Target, a halobacterial output domain-containing protein from Natrialba: MAPRLESQSSLHTDELCRRVVETVAESEQCDVTELPPLYNAVEPDAICALFTSTSTHDRDTGQVTFLYCGYRVTVDASGSISVAAAN

Starting binder, a 125-residue nanobody numbered sequentially along its chain: QVQLVESGGGSVQAGGSLRLSCAASGSIDSNYVIGWFRQAPGKEREGVAALFLRVGAAYYANSVKGRFTVSLDNAKNTVYLQMNSLKPEDTALYYCAAGRYGSGNPRYPEGYAYWGQGTQVTVSA

Predicted structure:
Amino acid sequence: MAPRLESQSSLHTDELCRRVVETVAESEQCDVTELPPLYNAVEPDAICALFTSTSTHDRDTGQVTFLYCGYRVTVDASGSISVAAAN
Amino acid sequence: QVQLVESGGGSVQAGGSLRLSCAASGSIDSNYVIGWFRQAPGKEREGVAALFLRVGAAYYANSVKGRFTVSLDNAKNTVYLQMNSLKPEDTALYYCAAGRYGSGNPRYPEGYAYWGQGTQVTVSA
């Protein structure tokens, strides 16, 4: 384990979460402040699972999917975000 | 204490589907992550999927995304792994495991305290 990347992993998580909220807000045509907190819709550990403490060993990353504001959201560590209406 | 029993393994031809079940007994609640792992002969045990029970987020390894789906039946206290479009490379002994939120990276076995006995999945070409 290489915790030397802990702050960088936290930055990647924060950036990804921000982009998710922004993407959903665009789909809802509203301001981001009108959306519920993201962590009501996805566990922080699930997002953290996309990033390891040693990013150089994470060539086979995965993806996380969850429901947020009526959308099915899928994200991965590369910053790819997919938002589709759940119904 | 948590006890886990897998079922649903078997033999299937490539392109086929199987659904694995992980029946939990004991004190499983929203503080748990249920992970699915697999181990082929001569290889290390690898994580394939995880279901986070507080809100229901799901993690999938790249090797199975789009083909495998995890879900929970609360009434039966059972987590399912639906495996579609199976490939010979999916042949392995499949385990479910339970670990507490925050006890480690849910992609790795070290974050899980409770393990089932495993169920064999064999995919023929």
């Amino acid at each position: 384990m290489a915790p030397r990347l802990e702050s960088q992993s936290s930055l990647h998580t924060d950036e990804l979460c921000r982009r998710v909220v922004e993407t959903v807000a665009e789909s809802e045509q509203c301001d981001v402040t009108e959306l519920p907190p993201l962590y009501n819709a996805v566990e922080p550990d699930a997002i953290c699972a996309l990033f390891t403490s040693t990013s150089t060993h994470d060539r086979d990353t995965g993806q996380v999917t969850f429901l947020y504001c009526g959308y099915r959201v899928t994200v991965d560590a590369s910053g790819s975000i997919s938002v589709a209406a759940a119904n | 204490q948590v006890q886990l029993v897998e079922s649903g393994g078997g033999s299937v031809q490539a392109g086929g589907s199987l659904r694995l079940s992980c029946a939990a007994s004991g004190s499983i609640d929203s503080n748990y992550v249920i992970g699915w792992f697999r181990q082929a002969p001569g290889k290390e045990r690898e994580g394939v999927a995880a279901l986070f029970l507080r809100v229901g987020a799901a993690y999938y390894a790249n090797s199975v995304k789009g083909r495998f789906t995890v879900s929970l039946d609360n009434a039966k206290n059972t987590v399912y792994l639906q495996m579609n479009s199976l490939k010979p490379e999916d042949t392995a002994l499949y385990y479910c495991a339970a670990g507490r939120y925050g006890s480690g990276n849910p992609r790795y076995p070290e974050g899980y305290a409770y393990w089932g006995q495993g169920t064999q999945v064999t995919v023929s070409a």

The site comprised helical target residues around Y39–A41 and D45–L50, a strand from G62 to F66, and nearby loops, one carrying E43. The binder's CDR2 lay against the acidic pair E43 and D45 and, with adjoining framework residues, formed backbone hydrogen bonds along the strand. Its CDR3 reached D45 and A49. Every structure, and every gain, loss or tie, was computed rather than measured.

## Variant 1: Y101F

Against the starting design, Y101F likely lost on binding by a wide margin. In CDR3, the tyrosine had rested against target P44 and D45, whereas phenylalanine contacted E43. Binder R54 gained a salt bridge to E43, but it and V55 lost their backbone hydrogen bonds to that residue. Removing the hydroxyl may have left the ring too nonpolar for this acidic patch.

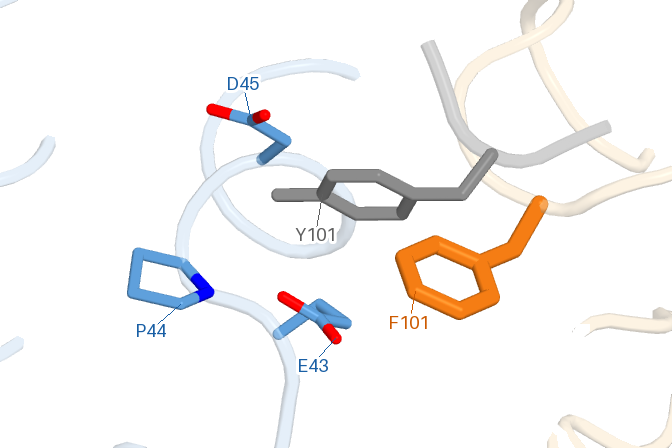
Y101F near target E43, P44 and D45, with the old side chain gray, the new one orange and target residues blue. Only one of the repeated predictions is pictured each time, with dashes for its possible hydrogen bonds; some don't hold up in repeat predictions, and the text doesn't count them.

## Variant 2: F52H+G102S

The calculations indicated that F52H+G102S strongly disfavored complex formation. Binder F52 had lain across target E43, D45 and A46, while the backbone of binder G102 hydrogen-bonded to D45. No reliable complex emerged, so the damage could not be assigned to either swap.

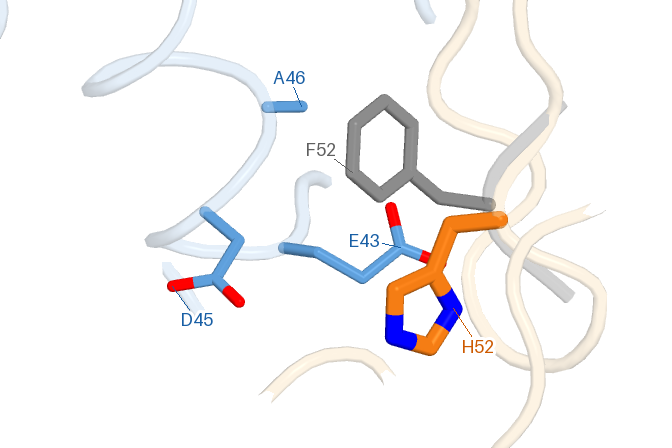
F52H laid onto the earlier design's pose, beside target E43, D45 and A46.

## Variant 3: L53G+P106Q

All told, L53G+P106Q was predicted to bind much more weakly. Binder position 53 only grazed target E43 before and after. Proline 106 had sat against target A49, but glutamine merely brushed D45. Binder N62 also lost contacts with target T61, and binder R107 its salt bridge to target D58. Both swaps add backbone freedom, which could have loosened the loops.

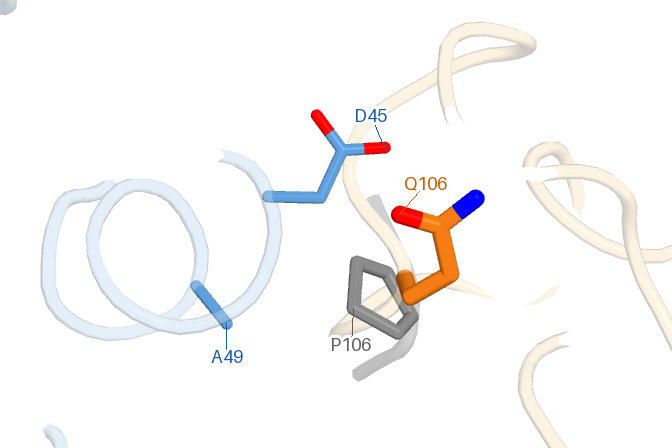
P106Q with target D45 and A49.

## Variant 4: R54K+Y59I

With R54K+Y59I, the binder's modelled hold was far weaker. Binder R54 had engaged target E43 and the backbone of Y39, and binder Y59 had covered target L50, G62 and V64. Lysine offers fewer hydrogen-bonding options than arginine, and isoleucine less surface than tyrosine. Either might have mattered, but the variant had no dependable placement.

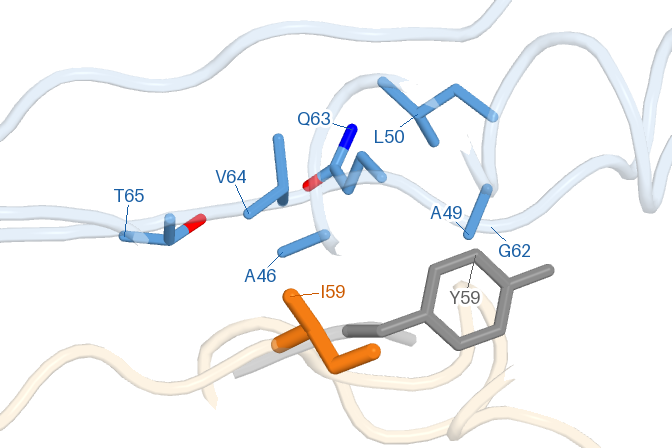
Y59I among target A46, A49, L50 and G62–T65.

## Variant 5: Y101S+Y108L

Y101S+Y108L performed better than the starting design in the predictions. Serine 101 replaced the ring's contacts with a hydrogen bond to target D45, a natural partner for a hydroxyl. Tyrosine 108 had only skimmed target T52, and leucine made no lasting contact. Binder R54 formed a salt bridge to target E43 as backbone bonds to that residue fell away, and binder A57 met target V42. Neither swap could be credited alone, and both entered the working design.

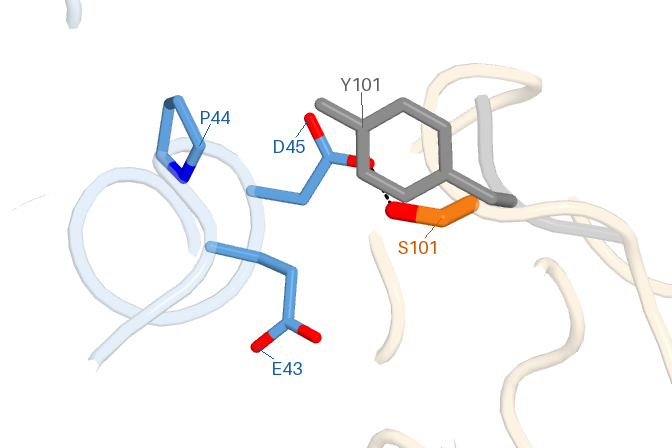
Y101S with target E43, P44 and D45.

## Variant 6: F52K

F52K was predicted to be a sharply affinity-reducing swap. No credible binding arrangement replaced the one in which the ring covered target E43, D45 and A46. A positive charge might seem suited to two acidic neighbors, but this position apparently needed a broad nonpolar surface more.

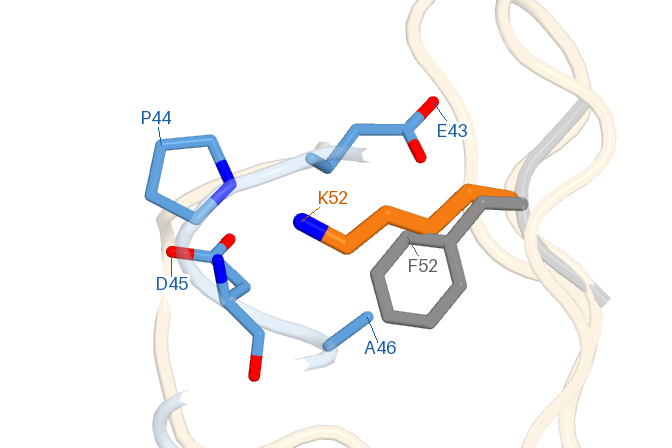
F52K placed on the earlier design's pose, near target E43, P44, D45 and A46.

## Variant 7: F52M

Against the working design, F52M likely lost on binding. Methionine kept the contacts with target E43 and A46 but not D45. Being nonpolar, it probably substituted better than lysine, though its flexible chain covered less than the flat ring.

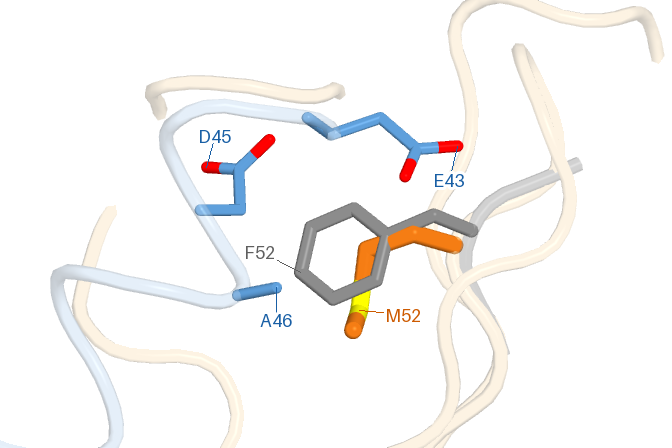
F52M with target E43, D45 and A46.

## Variant 8: A58E

The calculations indicated that A58E was roughly neutral toward complex formation. Binder residue 58 kept its backbone hydrogen bond to target T65, and glutamate added side-chain contact there. Nearby, backbone bonds to target E43 returned in place of the salt bridge. A position that binds through its backbone can plausibly accept a different side chain. The working design kept alanine.

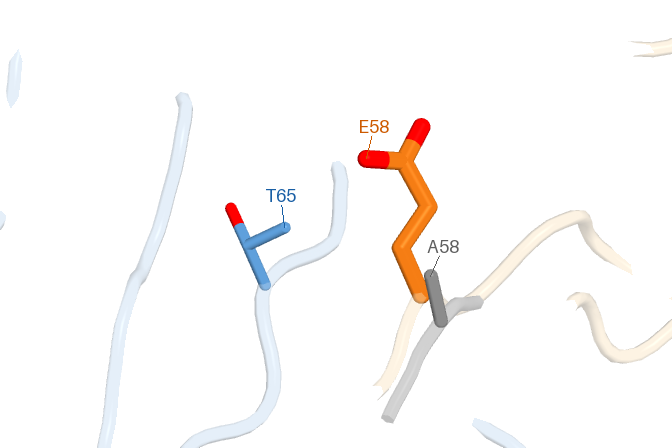
A58E beside target T65.

## Variant 9: S103T

All told, S103T was expected to bind about as well as the working design. Neither serine nor threonine at this CDR3 position made a persistent target contact, so the extra methyl group presumably had little to affect. The swap was not kept.

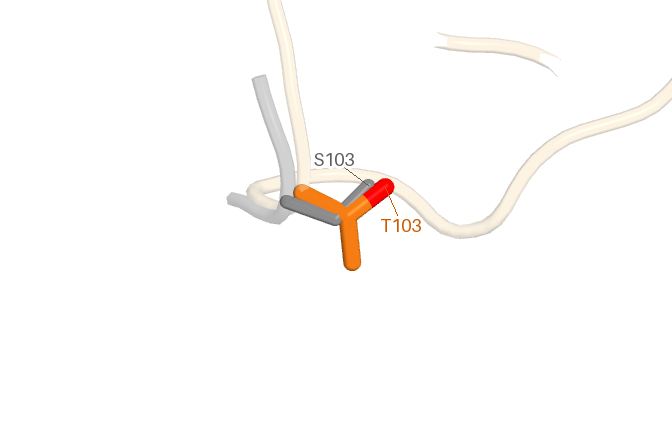
S103T, with no target residue close enough to be drawn.

## Variant 10: S101I+L108R

With S101I+L108R, the predicted hold was much weaker. Isoleucine leaned on target E43 and could not reproduce serine's hydrogen bond to D45, while binder R54 lost its bond to the target Y39 backbone. Arginine 108, like leucine, had no stable target contact. The result echoed the hydroxyl loss in Y101F, although arginine may have contributed.

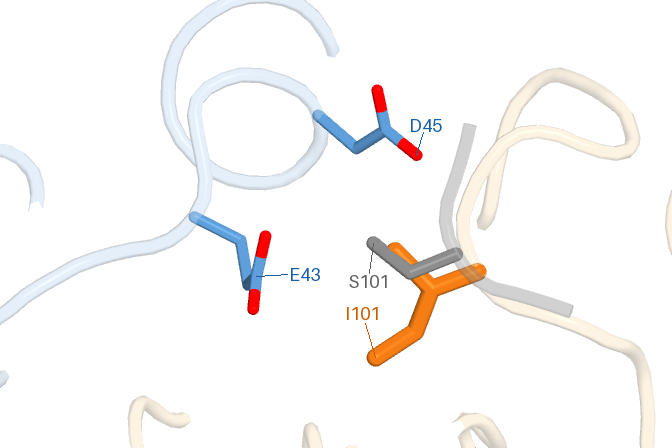
S101I with target E43 and D45.

## Variant 11: S101Y

S101Y performed on par with the working design in the predictions. The restored tyrosine contacted target E43 and D45 and hydrogen-bonded to the D45 backbone, so a small or a large hydroxyl-bearing residue could serve. This variant differed from the start only by Y108L, suggesting that leucine had contributed to the earlier gain, though its contacts did not explain how. Serine stayed in the working design.

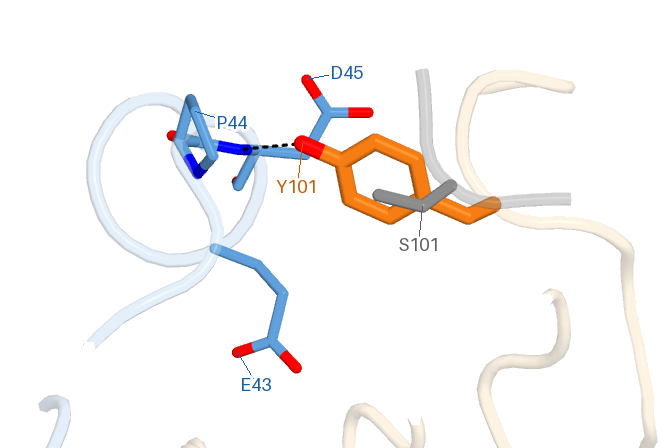
S101Y with target E43, P44 and D45.

## Variant 12: V55T

V55T was predicted to be an affinity-enhancing swap. In the working design, this CDR2 valine had contacted only target A41. Threonine touched A41, V42 and E43, and hydrogen-bonded to E43. It has nearly valine's shape with a hydroxyl replacing one methyl, so it probably added a polar bond without demanding more room. T55 joined the working design.

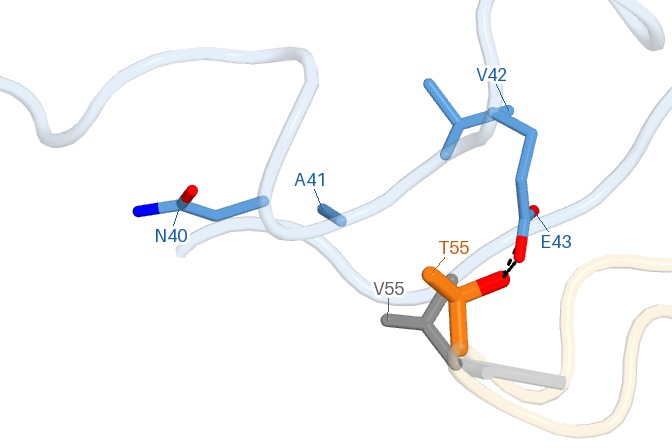
V55T with target N40, A41, V42 and E43.

## Variant 13: T55W+A57S

Against the working design, T55W+A57S likely lost heavily on binding. Binder T55 had fitted against target A41–E43, and binder A57 against V42. The variant could not be placed with confidence. Tryptophan may have crowded the site, or serine may have suited the nonpolar V42 poorly.

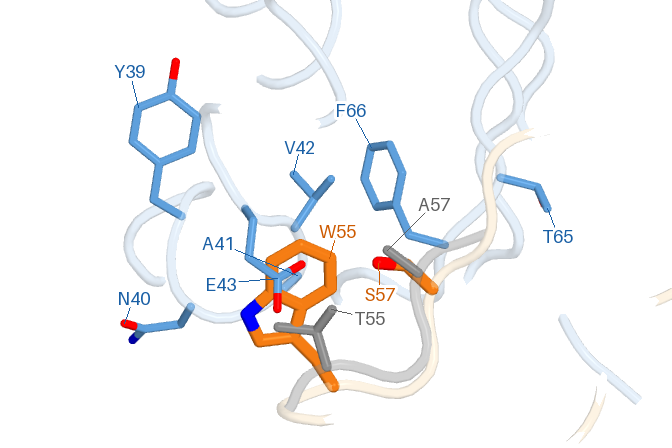
T55W+A57S laid onto the earlier design's pose, near target Y39–E43, T65 and F66.

## Variant 14: A58E+N105R

The calculations indicated that A58E+N105R disfavored complex formation. Glutamate again kept the backbone bond to target T65 and added contact there. In CDR3, asparagine 105 had touched target A49 and hydrogen-bonded to target T52, whereas arginine only rested on T52. Binder Y59 also lost contact with target L50, and binder R107 its packing with A49. Since A58E alone had been neutral in an earlier background, N105R was the likelier cause.

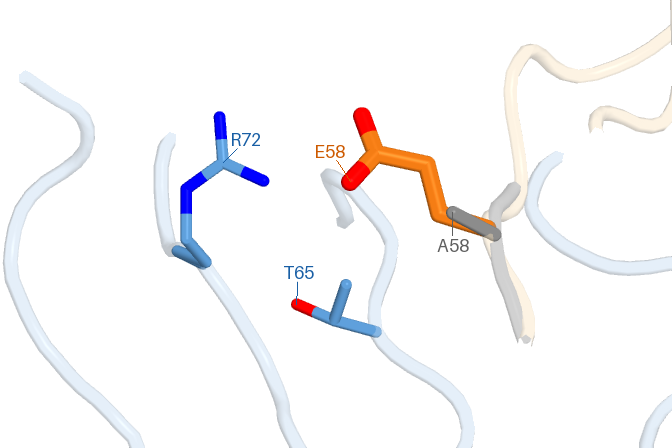
A58E with target T65 and R72.

## Variant 15: T55H

All told, T55H was predicted to bind far more weakly. Threonine's contacts with target A41–E43 gave way to no trustworthy complex. Histidine can also donate a hydrogen bond, so polarity alone seemed insufficient. Together with the tryptophan variant, this suggested limited room at binder position 55.

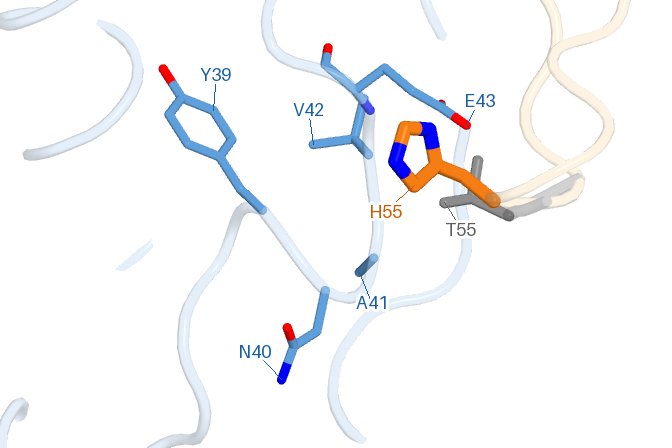
T55H placed on the earlier design's pose, near target Y39–E43.

## Variant 16: A57L+R107V

With A57L+R107V, the computed hold was much weaker. Leucine 57 extended alanine's contact with target V42 to A46, V64 and F66. Arginine 107 had touched target A49 and hydrogen-bonded to the backbones of target A49, T52 and D60, but valine made no lasting contact. Binder S101 also lost its bond to target D45. The missing arginine network probably outweighed the added nonpolar contact, though leucine could itself have disturbed the fit.

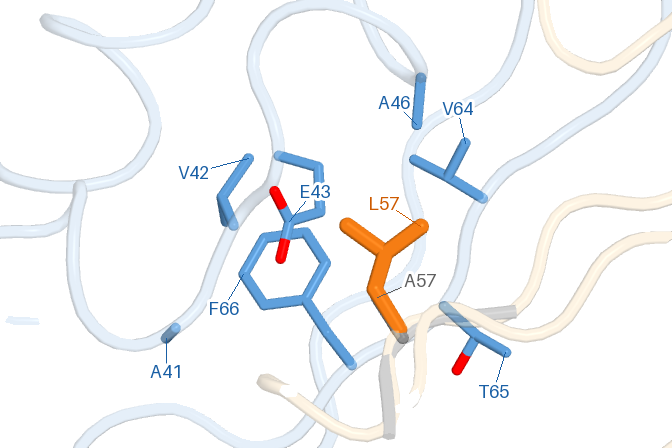
A57L among target A41, V42, E43, A46, V64, T65 and F66.

## Variant 17: F52H

F52H performed far worse than the working design in the predictions. Phenylalanine's contacts with target E43, D45 and A46 were replaced by no reliable pose, suggesting that a smaller, polar ring could not do the same job. This swap alone might therefore have accounted for the F52H+G102S result, leaving the effect of G102S unknown.

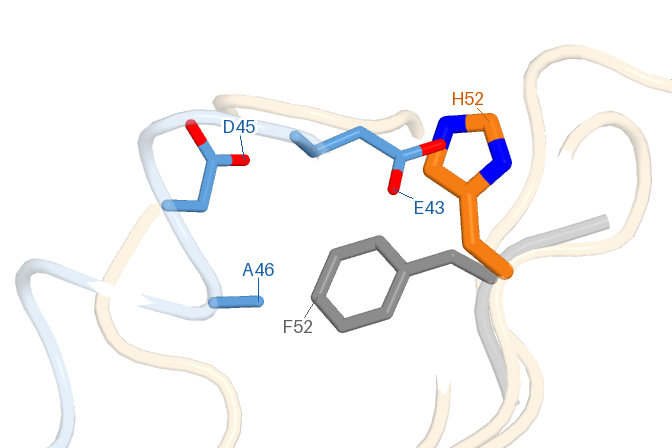
F52H overlaid on the earlier design's pose, beside target E43, D45 and A46.

## The final design

The best design overall was V55T+Y101S+Y108L, which had a confidently modelled interface and was predicted to bind far better than the start.

Final sequence: QVQLVESGGGSVQAGGSLRLSCAASGSIDSNYVIGWFRQAPGKEREGVAALFLRTGAAYYANSVKGRFTVSLDNAKNTVYLQMNSLKPEDTALYYCAAGRSGSGNPRLPEGYAYWGQGTQVTVSA

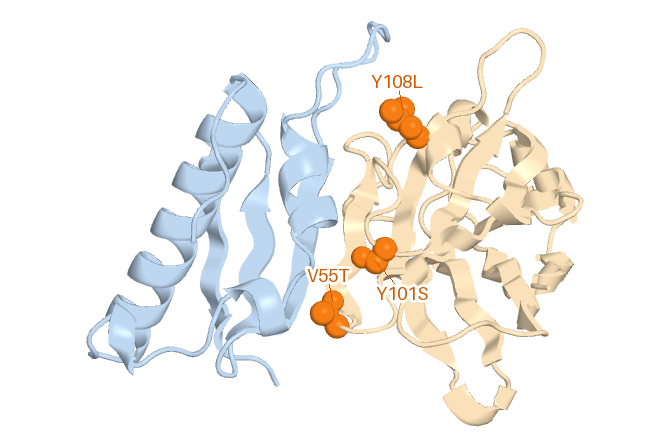
The final complex, with the target pale blue, the binder pale orange and side chains that differ from the start shown as orange spheres.

Around target E43 and D45, the predictions favored a nonpolar ring flanked by hydrogen-bond donors. Binder position 52 was best as phenylalanine, position 55 as a compact threonine, and position 101 as serine or tyrosine. Leucine was favored at 108 despite making no steady contact.

The modelled interface also rested on binder R54 at target Y39 and E43, Y59 over target L50 and V64, and N105, P106 and R107 around target A49 and T52. These were changed only in paired swaps, so the case for keeping each was less direct. Binder A58, Y60 and N62 supplied backbone bonds along target T61–T65, and positions 58 and 103 each tolerated the one alternative tried.

The predictions argued against polar or charged replacements for binder F52, bulky rings at 55, purely nonpolar side chains at 101, and giving up the hydrogen bonds of N105 or R107.